Client: What surface of this Rhizobium NIPSNAP family protein does the minibinder cover?

Target: MITCHLRYIIDAYKIAEFEDYARRWIPIVNRMGGTHHGYFLPSEGASNVAVALFSFPSFTAYEAYRNRMAADAECQATLELEAKNRSIISYERSFMRPVLG

Starting binder: GPDRRVTREDIRRSAREAREASRDPRIEAIFARQAERVRERLGDNPVPAEDALALARVRKADYVAENILGNPFAGIQ

Predicted starting complex, target first:
């Protein structure tokens, strides 16, 4: 099991747009063989930092997800919407070993 | 740049070009280096070799999208 960790720097004036992006992406990961643990948006602290966590059984399963999403109409529409909104300023992606209980 | 919009066609093209670029000798050289670096980083947390190669292929596709095709957000998902 591997966990993808994404740390986003977001536009603080576009939190609603980022939240919409996040709500669209959670079910996508879940239907493509992953388990999405959620997006975590600013509440108290930095106004422009968000985190997402989702897991796959292996890096091979993650690769399959990346290939499937590239051809998927819902994924394409969601990425097109984010490219229009520009709520994400930058990101960092890393992979972790999960301890989930 | 900041005024460029990413369309559905841009997303499809980027994915197709990343697959095709895997056969370009310049990209193959980058891929070999990325695969080696992935294996080195995972040395303390071993995974099957095919799994390390799967991650290297994803990193190669992201590299092509970001540095050759002008999409700086290839891995934002």
């Amino acid at each position: 099991m591997i966990t993808c960790h994404l740390r986003y720097i977001i536009d603080a004036y576009k939190i609603a747009e980022f939240e919409d992006y996040a709500r669209r992406w959670i079910p996508i990961v879940n239907r493509m063989g992953g388990t999405h643990h959620g997006y975590f948006l600013p509440s108290e602290g930095a106004s422009n930092v968000a985190v997402a966590l989702f897991s796959f059984p292996s890096f091979t399963a993650y690769e399959a997800y990346r290939n499937r999403m590239a051809a998927d109409a819902e994924c394409q529409a969601t990425l097109e919407l984010e490219a229009k909104n520009r709520s994400i300023i930058s990101y960092e992606r890393s992979f972790m070993r999960p301890v989930l209980g | 740049g900041p005024d460029r919009r990413v369309t559905r066609e841009d997303i499809r093209r980027s994915a197709r070009e990343a697959r095709e670029a895997s056969r370009d000798p310049r990209i193959e050289a980058i891929f070999a280096r990325q695969a080696e670096r992935v294996r080195e980083r995972l040395g303390d947390n071993p995974v099957p070799a095919e799994d390390a190669l799967a991650l290297a292929r994803v990193r190669k596709a992201d590299y092509v999208a970001e540095n050759i095709l002008g999409n700086p957000f290839a891995g934002i998902q």

Consultant: It covers helices bearing target F59, E63 and R66, and strands bearing Y8, Y91 and R93, mainly with its third helix and C-terminal tail. Every structure and binding verdict here comes from computation, not measurement.

Client: What do the binder substitutions N45D, A54I and E66R do?

Consultant: Together they are predicted to be very harmful, leaving no reliable bound structure. Originally, binder N45 touches target R97, A54 sits against target F59, T60 and E63, and E66 hydrogen-bonds to target Y91. Isoleucine may crowd its site, and arginine may repel nearby target arginines, but neither is tested alone.

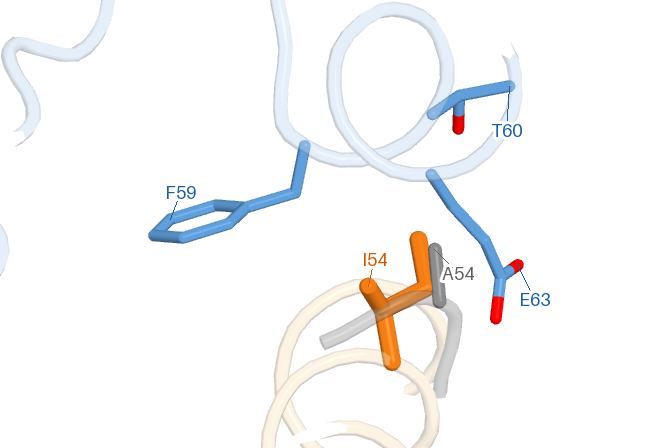
A54I beside target F59, T60 and E63, with the old side chain gray, the new one orange and target residues blue. Each close-up shows one of several predicted models, with close polar atoms joined by dashes; a bond that most other predictions lack is treated as absent in the text.

Client: What about D3Q with I76V?

Consultant: The pair is predicted to be harmless, and the start remains the current lead. Binder D3 only grazes the target. In the tail, the shorter valine keeps target Y91 but loses Y21, L79 and I88. Binder Q77 gains backbone hydrogen bonds to target Y8, Y21 and Y39, perhaps compensating.

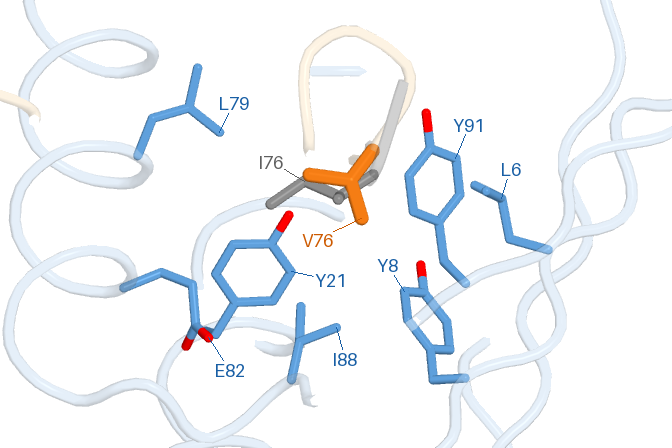
I76V among target Y8, Y21, L79, I88 and Y91.

Client: And V6M with V58Q?

Consultant: The modelled interaction hardly changes. Binder M6 touches target A83 as valine does. On the third helix, Q58 keeps target Y62 and R66 while losing E63, so this site seems to tolerate a longer, polar side chain.

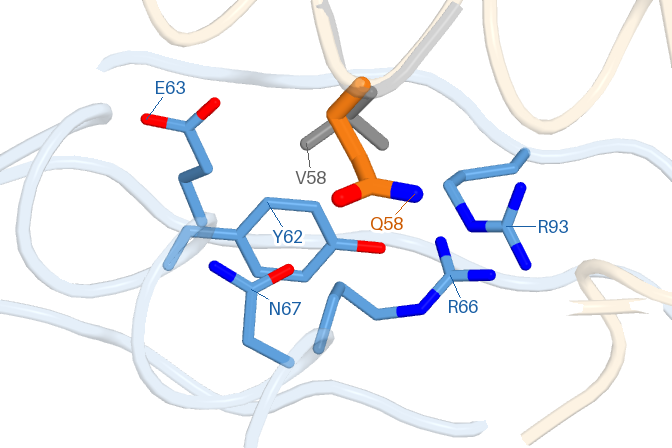
V58Q near target Y62, E63 and R66.

Client: How do D51Y and I76L fare?

Consultant: They are expected to reduce affinity sharply, and no convincing complex emerges. Binder D51 hydrogen-bonds to the backbone of target F59 and T60 and to the T60 side chain. Aspartate suits such a helix-capping role, which tyrosine probably cannot fill. Leucine also reshapes the tail's hydrophobic contact, so either could contribute.

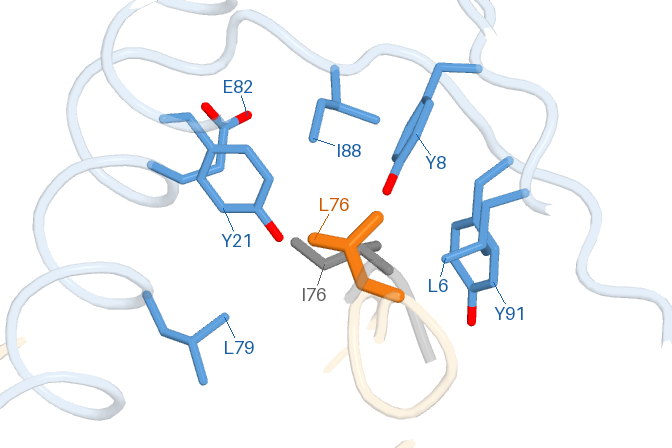
I76L among target Y8, Y21, L79, I88 and Y91.

Client: What happens with I11S and A54K?

Consultant: The modelled interaction gets much weaker, with the binder's placement uncertain. Serine removes the first-helix hydrophobic group that meets target L79. Lysine might pair with target E63, but may be too long for alanine's space.

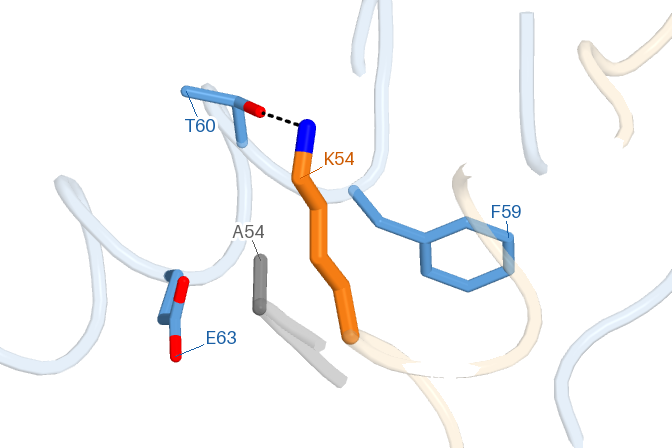
A54K beside target F59, T60 and E63.

Client: And A54E, E66I and A74V together?

Consultant: That is computed to be strongly unfavorable, with no dependable binding mode. Glutamate would bring negative charge toward target E63, and isoleucine cannot hydrogen-bond to target Y91. Branched valine might disturb the tail, where binder A74's backbone bonds to target R66.

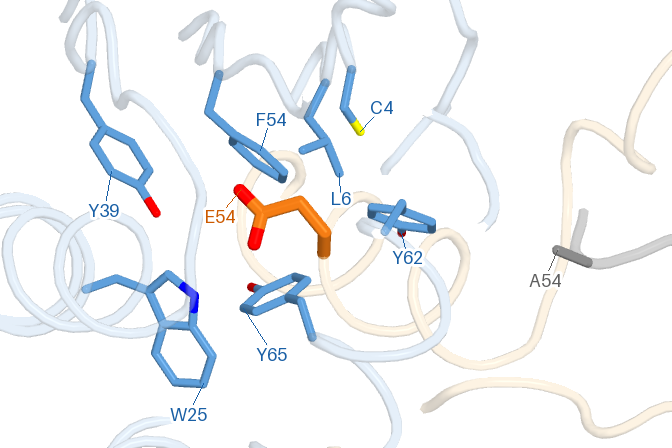
A54E overlaid on the earlier pose, with target residues including F54, Y62 and Y65.

Client: What do R59Y and K60M bring?

Consultant: They are predicted to boost binding greatly, and this becomes the current lead. Binder R59 sits near target R93, positive beside positive, whereas the neutral tyrosine lightly brushes R93 and target F95. Relief of repulsion is a plausible reason, though M60, without lasting target contact, may help indirectly. Binder V47 also gains target F59, while binder V6 and R8 lose contacts.

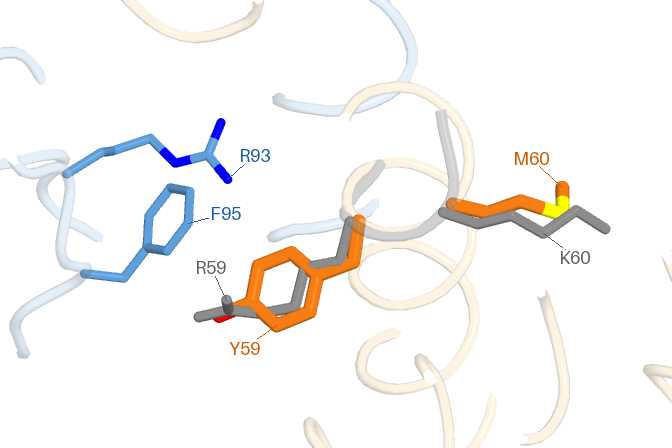
R59Y and K60M with target R93 and F95.

Client: On that background, what about V47I, V58P and G75A?

Consultant: They are predicted to diminish binding severely, and no trustworthy arrangement is found. Proline probably distorts the third helix where it meets target Y62 and E63. Binder G75 bonds through its backbone to target Y91 and may need glycine's flexibility, while isoleucine adds bulk against target F59.

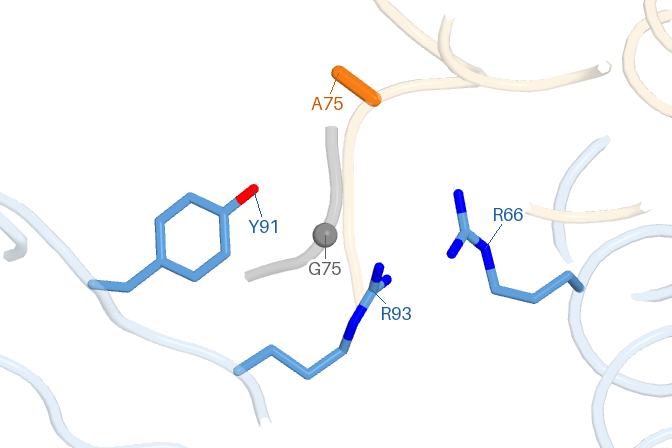
G75A overlaid on the earlier pose, near target R66, Y91 and R93.

Client: How about D62E and Q77R?

Consultant: The computed effect is neutral, so neither is kept. Binder E62 preserves aspartate's salt bridges to target R66 and R93. The terminal arginine still lies against target W25 and M69 and adds L79, but approaches target R66, whose like charge may offset that gain.

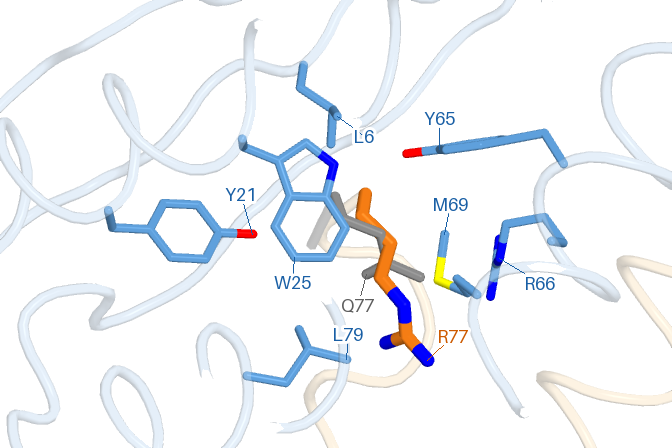
Q77R among target W25, R66, M69 and L79.

Client: And D62E with V58A and G75R?

Consultant: Here the modelled interaction gets far weaker. Binder E62 again holds both salt bridges, which points toward the other substitutions. Binder A58 keeps target Y62 but loses E63. Binder R75 retains the backbone bond to target Y91, yet sets a positive charge beside target R93.

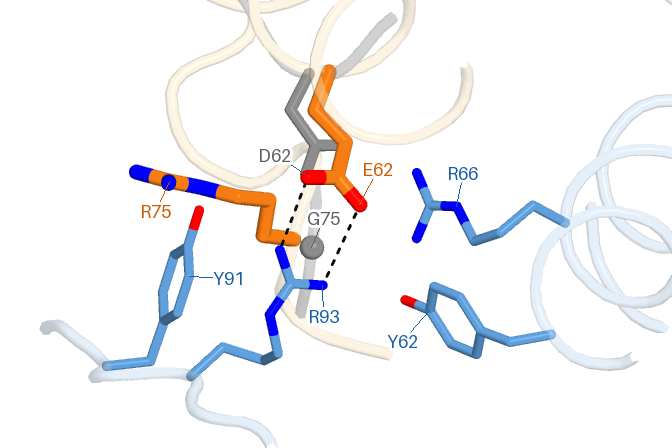
G75R and D62E near target Y62, R66, Y91 and R93.

Client: What comes of P2R and R23G?

Consultant: This pair is predicted to be helpful and joins the current lead. Both are binder loop positions with no persistent target contact before or after, so the contacts do not explain the gain.

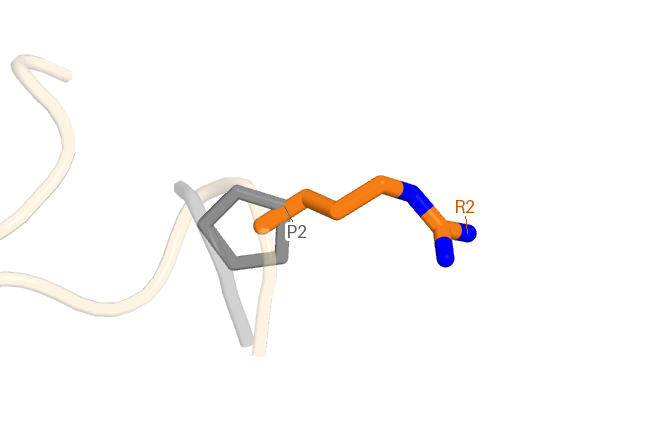
P2R, with no target residue close enough to draw.

Client: What about R57H and Y59I?

Consultant: They are computed to be unfavorable. Binder R57 forms a salt bridge with target E63, which the shorter, mostly neutral histidine scarcely reaches. Isoleucine grazes target R93 but loses tyrosine's light touch on target F95. The missing salt bridge is a reasonable suspect, although the tail's contacts shift too.

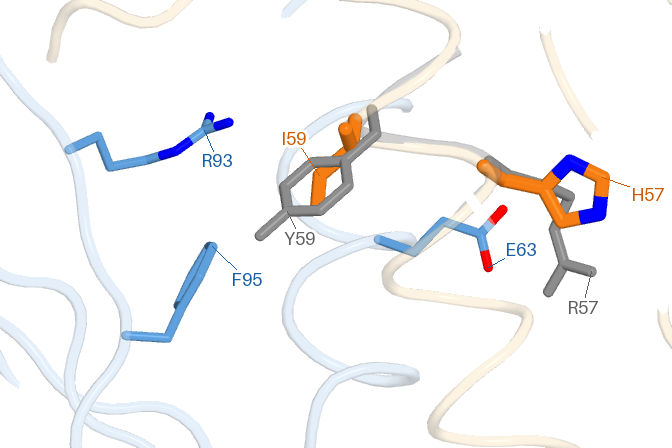
R57H and Y59I with target E63, R93 and F95.

Client: And N45H with F73H?

Consultant: Predicted affinity stays about level, so the current lead stands. Binder H45 picks up target R97. In the tail, F73 rests on target I88, I89 and Y91; histidine keeps I88 and hydrogen-bonds to the I89 backbone, apparently trading hydrophobic contact for a polar one. Binder Y59 settles more firmly against target R93 and F95.

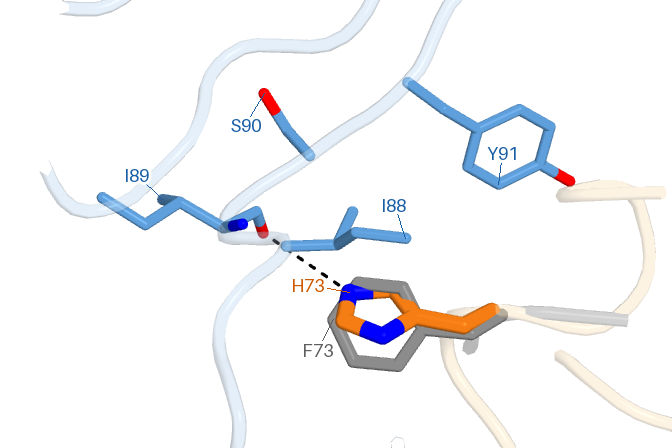
F73H beside target I88, I89, S90 and Y91.

Client: What if D3R accompanies N45H and F73H?

Consultant: That too is predicted to be harmless, without improving on the current lead. The histidines repeat their contacts, and binder position 3 stays free of the target, so its charge seems to matter little.

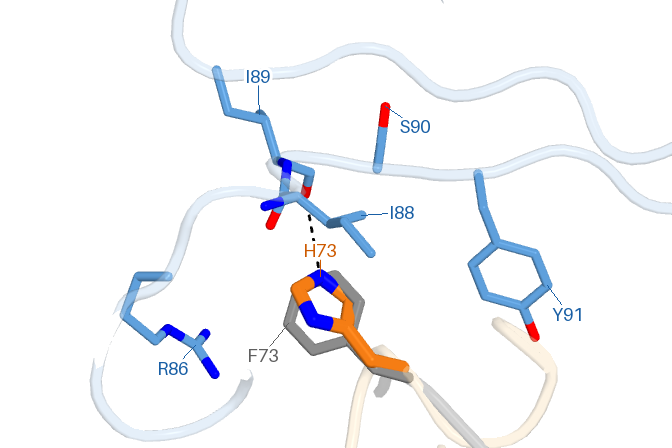
F73H near target R86, I88, I89 and Y91.

Client: How do D51Y, R57E and F73R turn out?

Consultant: A large drop in affinity is expected, with no credible docked structure. Tyrosine again removes the aspartate that caps the target helix. Binder E57 would face target E63 with repulsion in place of a salt bridge, and arginine replaces the ring against target I88. Their shares cannot be separated.

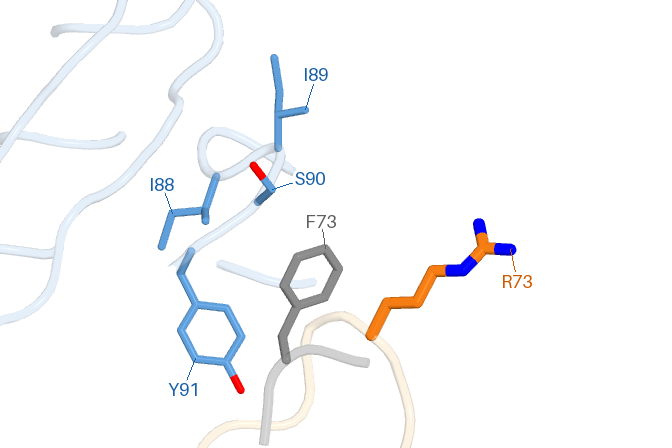
F73R overlaid on the earlier pose, beside target I88, I89 and Y91.

Client: And I27L, A52V and F73H?

Consultant: These are expected to enhance affinity, and all enter the current lead. Binder H73 again bonds to the target I89 backbone and Y59 meets target R93 and F95, while binder D51 loses target S58 and its bond to the F59 backbone. The same gains appear in the neutral histidine trials, so L27 and V52, in the second and third helices, may contribute indirectly; neither steadily contacts the target.

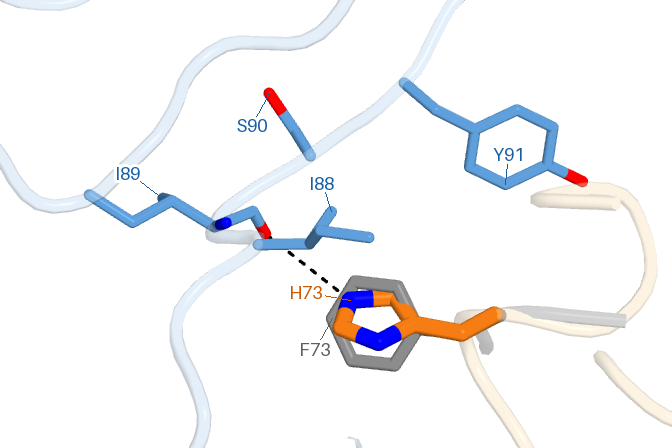
F73H with target I88, I89, S90 and Y91.

Client: What about A54F, Y59W and P72L?

Consultant: The combination is predicted to be very harmful, and the bound geometry becomes uncertain. Larger rings may overfill binder position 54, against target T60 and E63, and position 59, against target R93 and F95. Leucine also removes a proline that grazes target Y91 and may shape the tail.

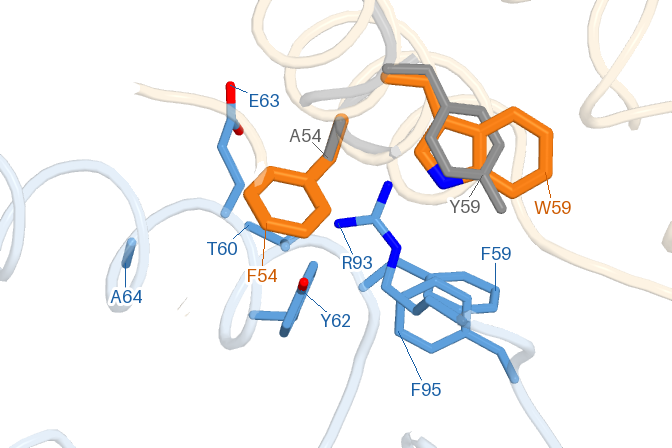
A54F and Y59W overlaid on the earlier pose, near target T60, E63, R93 and F95.

Client: Which design comes out best overall?

Consultant: The one carrying P2R, R23G, I27L, A52V, R59Y, K60M and F73H. Its predicted binding is far stronger than the start's, and its interface is modelled with confidence.

Final binder: GRDRRVTREDIRRSAREAREASGDPRLEAIFARQAERVRERLGDNPVPAEDVLALARVYMADYVAENILGNPHAGIQ

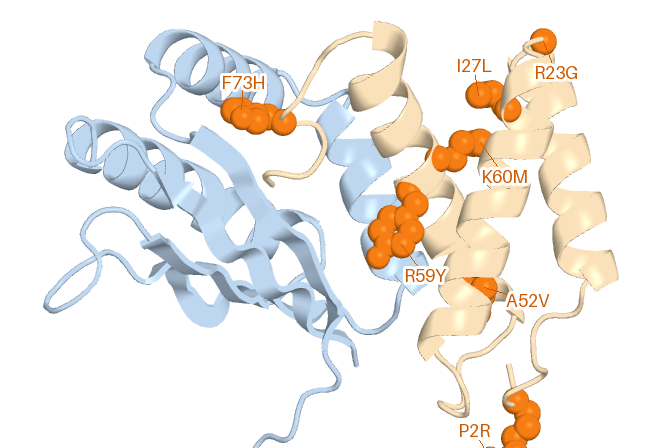
The final complex, with target pale blue, binder pale orange and changed side chains as orange spheres.

Client: So what does this target want from a binder?

Consultant: On the binder's third helix, the predictions favor D51 to cap the target helix at T60, R57 to pair with target E63, and an acid at 62 for target R66 and R93. Binder E66 hydrogen-bonds to target Y91. Hydrophobic contact comes from small A54, L55, V58 and uncharged Y59, though glutamine is tolerated at 58.

In the tail, they favor phenylalanine or histidine at 73 against target I88, backbone bonds from A74 and G75, isoleucine or valine at 76, and a long side chain at 77 against target W25 and M69.

They disfavor bulk at binder position 54, tyrosine at 51, proline in the third helix, loss of the salt bridge to target E63, and positive charge beside target R93. All of these preferences are inferred from substitutions made in combination.